# Designing a minibinder for NADPH-dependent FMN reductase

The target is an NADPH-dependent FMN reductase from Pseudomonadota.

Target sequence: MADLGQLPFYNADISEKPAAVQQLLAQLASADALLLACPEYNYSMAPALKNALDWASREPDNALLAGKAVAIVGAGGGMGTSRAQYHLRQTCVYLDLHPLNRPEVFANAFAGGFDAEGNLTDERLQGLVVQQLQALQAWASQLSA

Starting binder sequence: DDRIKFLFLVDRETARRVKRALDGRDDDDDDDDMARLVLAYLKAVGEARVVDVNDDGIMFEAR

Predicted complex (target, then binder):
């Protein structure tokens, strides 16, 4: 079975953009704001996420990314991907992405954190999810004004 | 259209698991923590309309 969702590693020698890349670019062009789900490997961001941003950044004038409102989130490990998220913020500086500073979302404990219907049972984390969405919506409106 | 369109950039495994959950099928995979967090975001919007789900992203709208 073909993995239609996997992006090849960015390579300037690829002259014709693969279908998966074209699909990502169309989604980015349509989006008012981004949420970046940032897995952590070796204290840094997952290669797939970095690669998606690398492909998008090569569009003319970085127009798909520059100026866009962002929220960064993560789940996994004892630290909720917090170290990887900090590295991702550095990448956002160069790309002119505008991530929220607060609230941060580090979902670092999953035992009993969700019910059978997928609802968060961790009240503090649920509150942060709601707050971050509200902040991101407001931020996107401010940046597009 | 007055709605704000969000794009959640997720890896392939997360997107697949979220899609299965939205279709009413639970996946028993223990490494599903990111997918459950993503679902929590979609549920928290309340009036969220999931517009597109593929292997690398989830587009949804909020008012």
């Amino acid at each position: 079975m073909a993995d239609l969702g996997q992006l090849p590693f960015y390579n300037a020698d690829i002259s014709e953009k693969p279908a998966a890349v074209q699909q990502l670019l169309a989604q980015l062009a349509s989006a008012d704001a981004l949420l970046l789900a940032c897995p952590e490997y070796n204290y840094s961001m997952a290669p797939a996420l970095k690669n998606a941003l690398d492909w998008a950044s090569r569009e003319p004038d970085n127009a798909l990314l520059a100026g866009k409102a962002v929220a960064i989130v993560g789940a996994g490990g004892g630290m909720g991907t917090s170290r990887a998220q900090y590295h991702l913020r550095q990448t956002c500086v160069y790309l002119d992405l505008h991530p929220l500073n607060r609230p941060e979302v580090f979902a670092n404990a999953f035992a009993g954190g969700f019910d059978a219907e997928g609802n968060l049972t961790d009240e503090r984390l649920q509150g942060l999810v709601v707050q971050q969405l509200q902040a991101l919506q407001a931020w996107a409106s401010q940046l597009s004004a | 259209d007055d709605r704000i369109k969000f794009l959640f950039l997720v890896d392939r495994e997360t997107a697949r698991r979220v899609k299965r959950a939205l279709d009413g099928r639970d996946d028993d995979d223990d490494d599903d923590d990111m997918a459950r967090l993503v679902l929590a975001y979609l549920k928290a919007v309340g009036e969220a309309r999931v517009v597109d789900v593929n292997d690398d992203g989830i587009m949804f709208e909020a008012r």

All structures and changes in binding described here are computed predictions, not laboratory measurements.

## The first strand and its surroundings

Round 1 makes the substitution R3E in a binder loop, where R3 only grazes target D32. Would this variant be a stronger or a weaker candidate for binding?

Prediction: Weaker, it seems, so the starting design remains the running best. E3 also grazes target D32, while binder F6 picks up target L133 and binder D33 picks up target A109. Repulsion between neighbouring acidic side chains is a possible cause, but the contacts explain little.

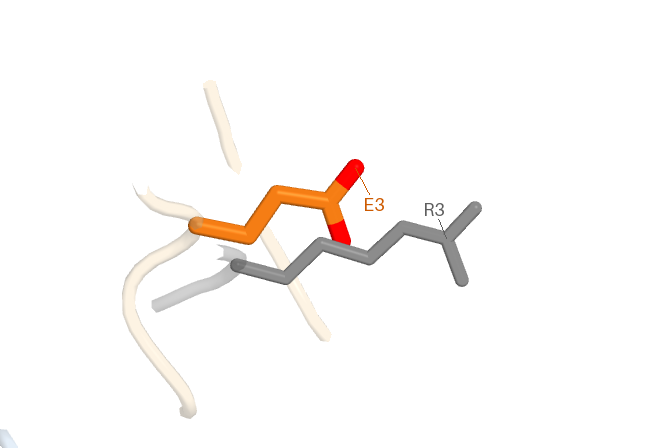
R3E, with the old side chain gray and the new one orange; target residues, blue in the close-ups, are too distant to appear here. In every panel, a dashed line is a polar contact in that particular model; a bond that most other predictions lack is treated as absent in the text.

Round 2 combines F6Y and L7Q in the binder's first strand. F6 rests against target A33, L35, L136 and Q137. L7 meets target Q27, L28 and L34, and its backbone hydrogen-bonds to those of target A33 and L35. Which way does affinity move?

Prediction: Nowhere; it is expected to stay about level, and the pair is not kept. Y6 loses target Q137. Q7 loses target L28 but hydrogen-bonds to Q27 and retains L34 and the backbone pairing. The new bond may offset the lost packing.

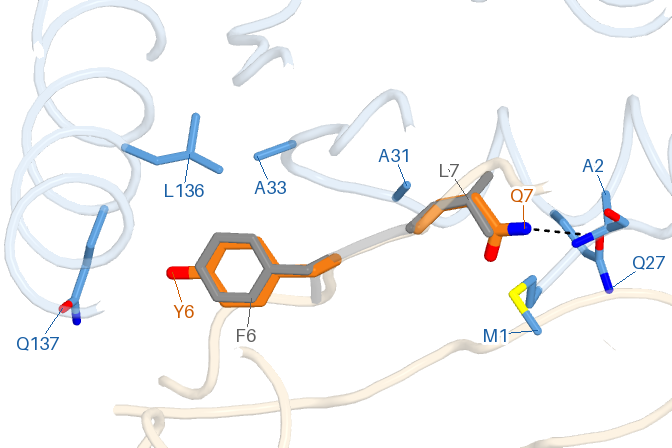
F6Y and L7Q beside target Q27, A31, A33, L136 and Q137.

Round 3 places M34T and Y41L in the binder's second helix. M34 lies against target A37, C38, P39 and G74. Y41 covers target L35, V73, V129 and L133 and hydrogen-bonds to Q132. Is the pair likely to harm binding?

Prediction: Yes, the predicted harm is large, and both are dropped. T34 scarcely reaches the target, and L41 loses target L35 and the bond to Q132. Smaller side chains probably leave this surface underfilled, though their separate effects are unknown.

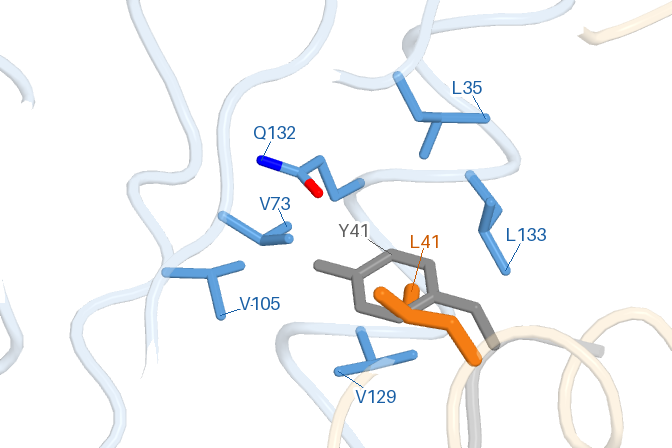
Y41L among target L35, V73, V105, V129, Q132 and L133.

Round 4 pairs L7A with M59T. Binder L7 touches target Q27, L28 and L34, while M59, in the binder's third strand, touches target Q27 and A31. Good idea or bad idea for binding?

Prediction: Bad idea; modelled binding drops, and the running best stands. A7 retains only the backbone pairing. T59 trades its packing for a hydrogen bond to target Q27. Binder L9 now reaches target L28, but apparently cannot make up for the nonpolar surface removed.

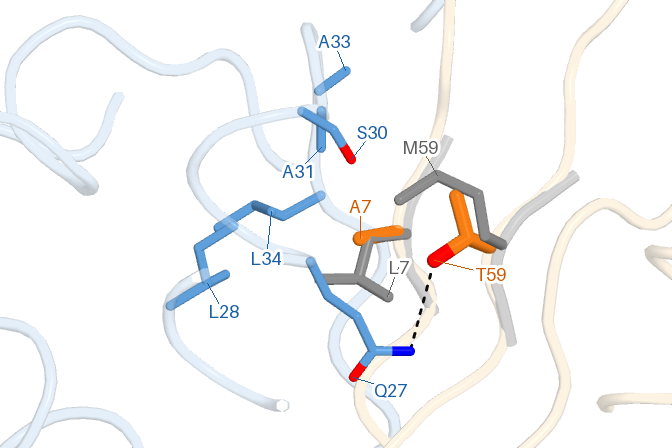
L7A and M59T near target Q27, L28, A31 and L34.

Round 5 tries F8R in the first strand, where the binder's ring sits against target L35, A37 and V73. Does this make the binder less effective?

Prediction: Yes, it is computed to be far less effective, and the substitution is discarded. R8 cannot be placed reliably, so its contacts are unknown. A charged side chain is probably costly to bury in this hydrophobic patch.

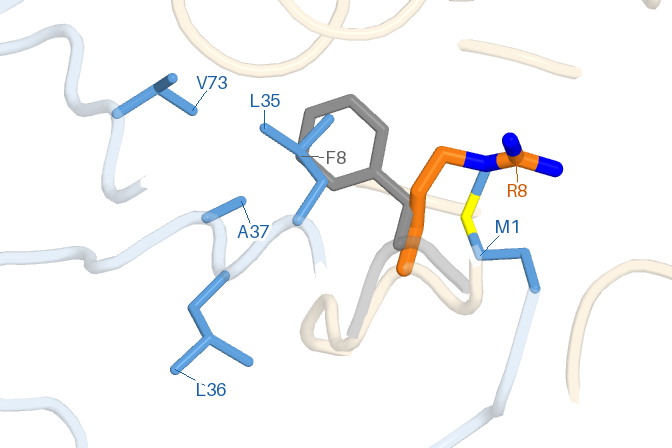
F8R with target L35, L36, A37 and V73.

## The helices

Round 6 brings R12Q to the binder's first helix, where R12 forms a salt bridge with target D3. Is this variant a stronger or a weaker candidate?

Prediction: Neither; it seems equivalent and is not adopted. Q12 gives up the bridge and hydrogen-bonds to target Q6, while binder D56 gains contact with target L7. The salt bridge therefore looks replaceable.

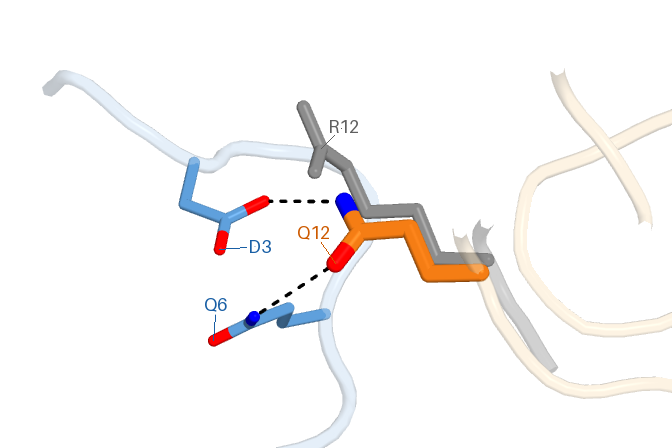
R12Q beside target D3 and Q6.

Round 7 combines M34E and Y41F. Binder M34 contacts target A37, C38, P39 and G74, and binder Y41 sits among hydrophobic residues while bonding to target Q132. In which direction does affinity move?

Prediction: Downward, as modelled, so neither is kept. E34 touches target A37 and P39 and hydrogen-bonds to the backbone of C38 and A75. F41 adds target V105 but lacks the hydroxyl for Q132. Elsewhere, binder R12 loses target D3. Either a partly buried charge or the missing hydroxyl could be responsible.

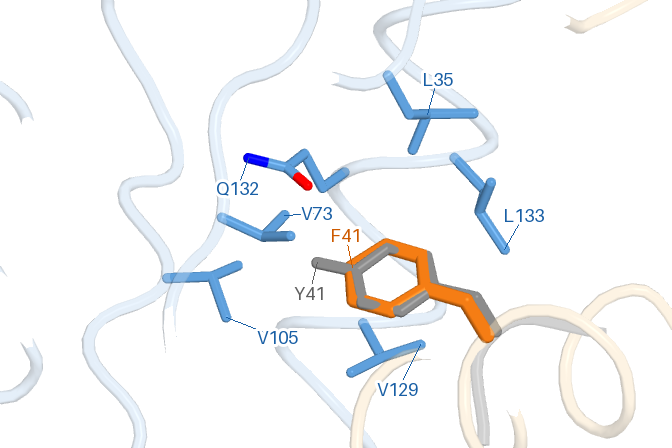
Y41F among target L35, V73, V105, V129, Q132 and L133.

Round 8 makes M34E alone, replacing the methionine that lies against target A37 through P39 and G74. Is it likely to be harmful?

Prediction: Yes, it is expected to weaken binding and is set aside. E34 retains target A37 and P39 and bonds to the backbone of A75. Binder R12 again loses its salt bridge, and binder L37 shifts from target V105 to A107. Backbone hydrogen bonding probably fails to repay the cost of stripping water from a carboxylate. M34E could thus explain the previous round without any harm from Y41F.

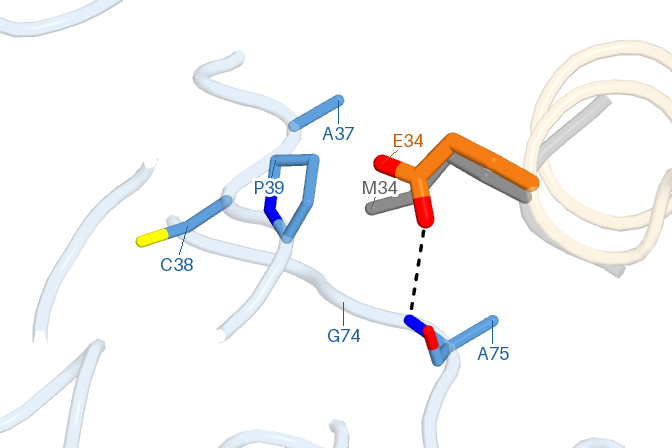
M34E with target A37, C38, P39, G74 and A75.

Round 9 introduces L37E in the second helix, where binder L37 nestles against target V73, G74, A75 and V105. Is that a good or a bad move for binding?

Prediction: A bad one; computed binding falls steeply, and leucine stays. E37 hydrogen-bonds to the backbone of target A75 and reaches F114, but abandons both valines. Binder R36 loses target F114, and binder Y41 loses target L133. The charge seems to suit this nonpolar surface poorly and to unsettle neighbouring contacts.

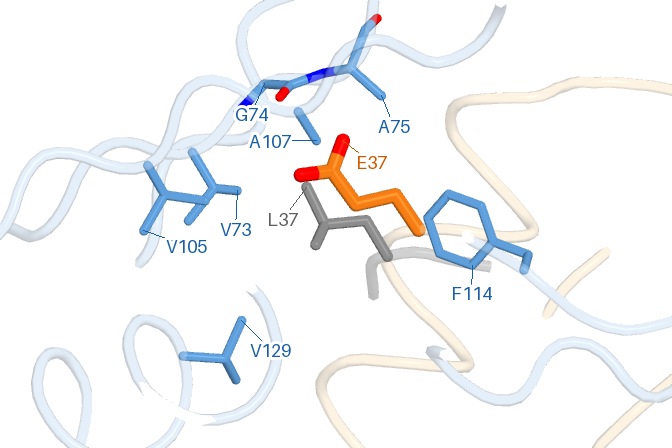
L37E near target V73, G74, A75, V105 and F114.

Round 10 tries A44L farther along that helix, where binder A44 only brushes target Q126, V129, V130 and L133. Does the binder become less effective?

Prediction: No; it is predicted to be about equally effective, and the running best is unchanged. L44 settles against target Q126, V129 and V130, while binder R12 loses its packing against target D3. The added contact brings no clear benefit, perhaps because this site is peripheral.

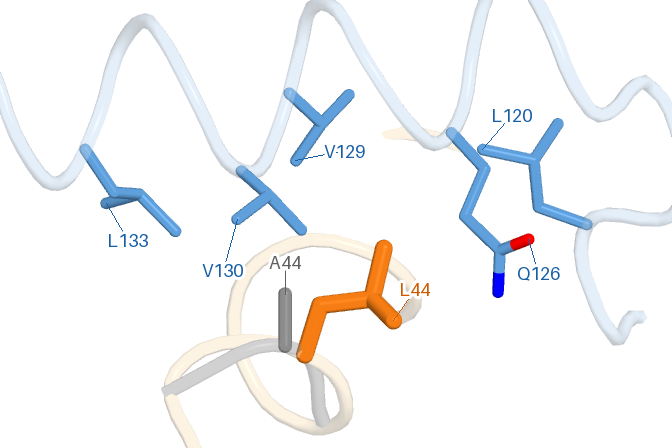
A44L facing target L120, Q126, V129, V130 and L133.

## The loops and strands

Round 11 joins I4T with D55V. In the binder's first strand, I4 touches target D32 and Q137; in a binder loop, D55 touches target G5. Would this be a stronger or a weaker candidate?

Prediction: Stronger, it seems, and it becomes the running best. T4 leaves target D32 and hydrogen-bonds to Q137. V55 spreads across target G5, Q6 and L7, and binder D56 also meets target L7. The new bond, the less charged loop or both may help, since neither substitution is tested alone.

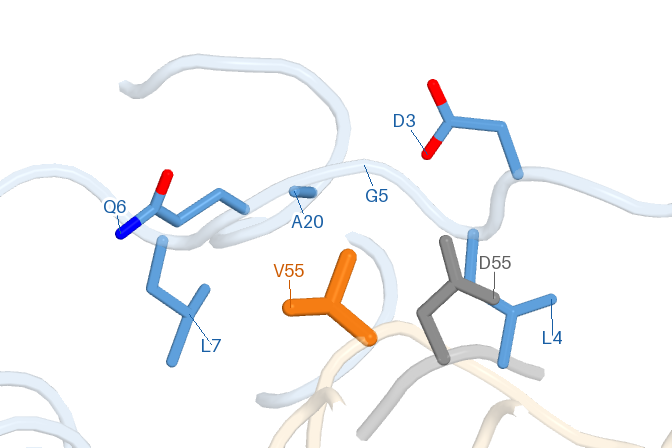
D55V alongside target L4, G5, Q6, L7 and A20.

Round 12 adds N54G in the same loop, where binder N54 leans on target Q23. Where does affinity go?

Prediction: Upward, as computed, and N54G joins I4T and D55V in the running best. G54 itself only skims target Q23 and Q27. However, the backbone of binder V55 now hydrogen-bonds to target Q23, and that of binder G57 to target Q27. Glycine permits backbone angles that other residues disfavor, which may let its neighbours fit more closely.

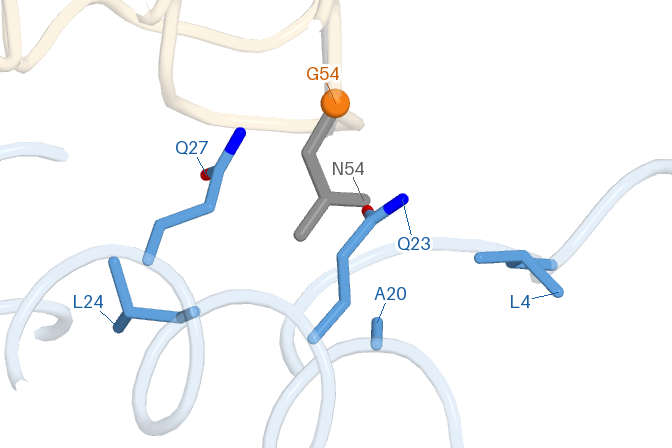
N54G near target L4, A20, Q23, L24 and Q27.

Round 13 makes K5R and F8L in the first strand. Binder K5 bonds through its backbone to target D32 and A33, and binder F8 covers target L35, A37 and V73. Is binding likely to suffer?

Prediction: Yes, a loss is expected, and both are dropped. R5 preserves the backbone bonds, but L8 reaches only target L35. Binder T4 loses its bond to target Q137 as binder R63 gains one. Reduced packing at position 8 is a plausible cause, though this pair cannot establish it.

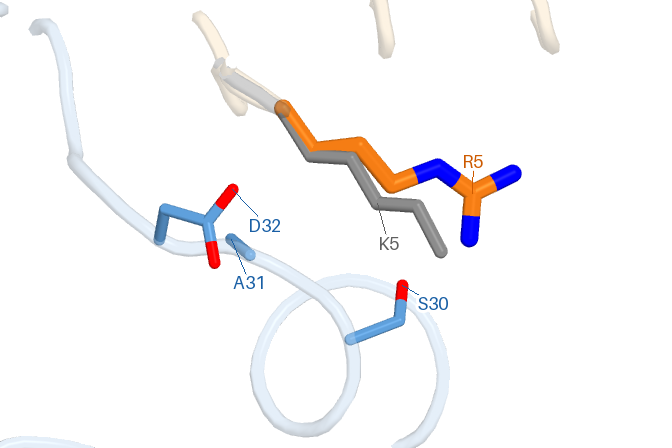
K5R beside target S30, A31 and D32.

Round 14 combines L7V and M59D. Binder L7 lies against target Q27, L28 and L34, and binder M59 against target Q27 and A31. Good or bad for binding?

Prediction: Bad; modelled binding drops sharply, and the running best stands. V7 retains the backbone pairing and touches target Q27 and A31, but loses L28 and L34. D59 hydrogen-bonds to target Q27 and the backbone of M1. Binder D52, V55 and G57 lose their bonds to target Q23 or Q27. Thinner packing and a disturbed loop probably both contribute.

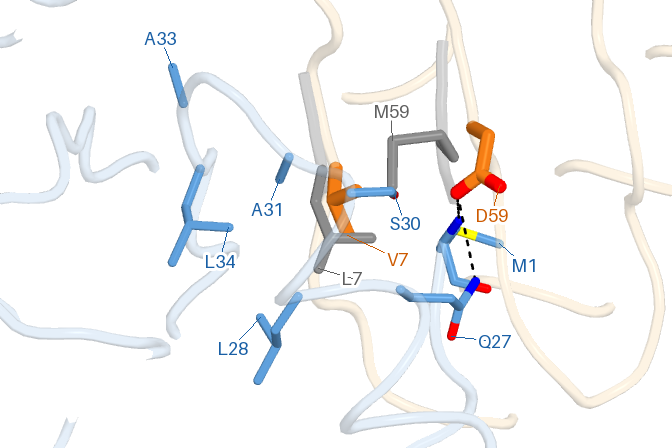
L7V and M59D with target M1, Q27, L28, A31 and L34.

Round 15 pairs R16K with V55Q. R16, in the binder's first helix, has only a glancing contact with target D3. Binder V55 now touches target L4, Q6 and A20, with a backbone bond to Q23. Does the pair leave the binder less effective?

Prediction: No; predicted binding is about the same, and neither is carried forward. K16 makes no lasting contact. Q55 rests against target M1 and L4, bonds to the backbone of L4 and G5, and retains the Q23 bond. Polar contacts can apparently stand in for valine's packing here.

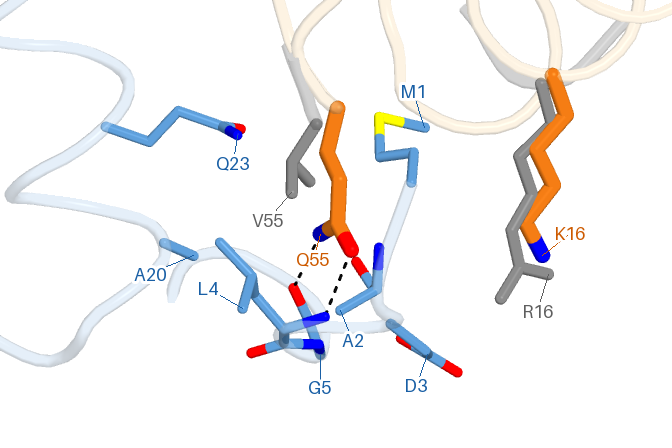
R16K and V55Q with target M1, D3, L4, G5, A20 and Q23.

Round 16 makes F8L alone, removing the binder ring that spans target L35, A37 and V73. Does that give a stronger or a weaker candidate?

Prediction: Weaker, it seems, so phenylalanine stays. L8 again touches only target L35, although binder F60 gains target L133. F8L is therefore enough to produce a loss like that of round 13. Hydrophobicity alone appears insufficient, and the ring's size or shape probably matters.

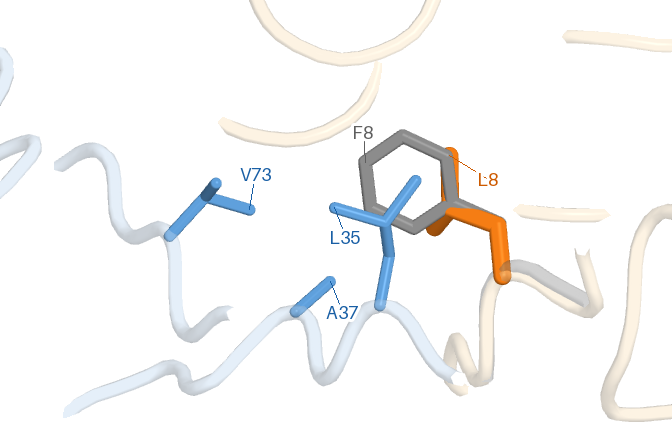
F8L beside target L35, A37 and V73.

Round 17 combines L7M and D11N. Binder L7 contacts target Q27, L28 and L34, while D11, in a binder loop, hardly reaches target P39 and A48. Which way does affinity shift?

Prediction: Neither way; computed affinity holds roughly steady, and the pair is not kept. M7 preserves leucine's contacts and adds target A31, and N11 remains marginal. Binder F8 loses target A37 and V73, while binder L9 gains target A52 and L53. Those changes may cancel, or those contacts may be only part of what makes F8 useful.

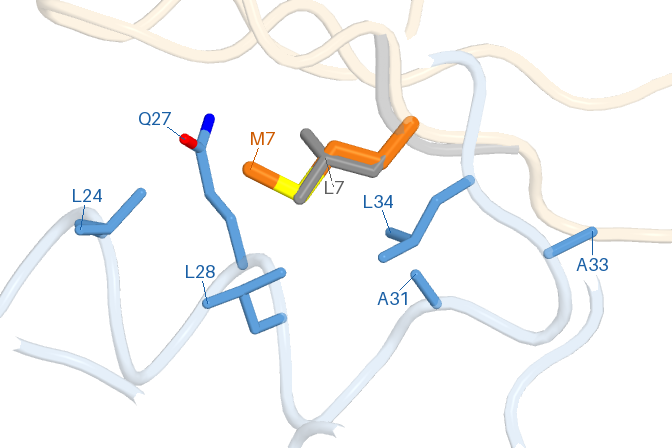
L7M among target L24, Q27, L28, A31, A33 and L34.

## The whole interface

The overall best design carries I4T, N54G and D55V. It is predicted to bind far better than the starting design, and its interface is modelled with confidence.

Final binder sequence: DDRTKFLFLVDRETARRVKRALDGRDDDDDDDDMARLVLAYLKAVGEARVVDVGVDGIMFEAR

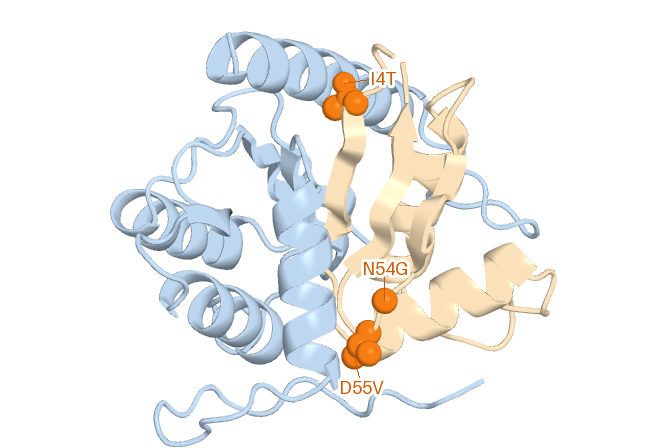
The final complex, with the target pale blue, the binder pale orange and the side chains that differ from the start as orange spheres.

The predictions favor a first strand whose backbone pairs with the target between D32 and A37, with phenylalanine at binder position 8 rather than leucine or arginine. Binder position 7 seems to need enough reach to meet target L34, which leucine, methionine and glutamine all provide. Shortening it while making binder M59 polar is disfavored.

In the binder's second helix, they favor hydrophobic M34 and L37 against the target surface around A37 to P39 and V73 to A75. Glutamate at either binder position is best avoided, despite its new hydrogen bonds, as is shrinking M34 and Y41 together. Binder positions 12 and 44 look more tolerant.

Finally, the predictions favor glycine at binder position 54, with nearby backbone bonds to target Q23 and Q27, and threonine at binder position 4 combined with an uncharged residue, valine or apparently glutamine, at position 55.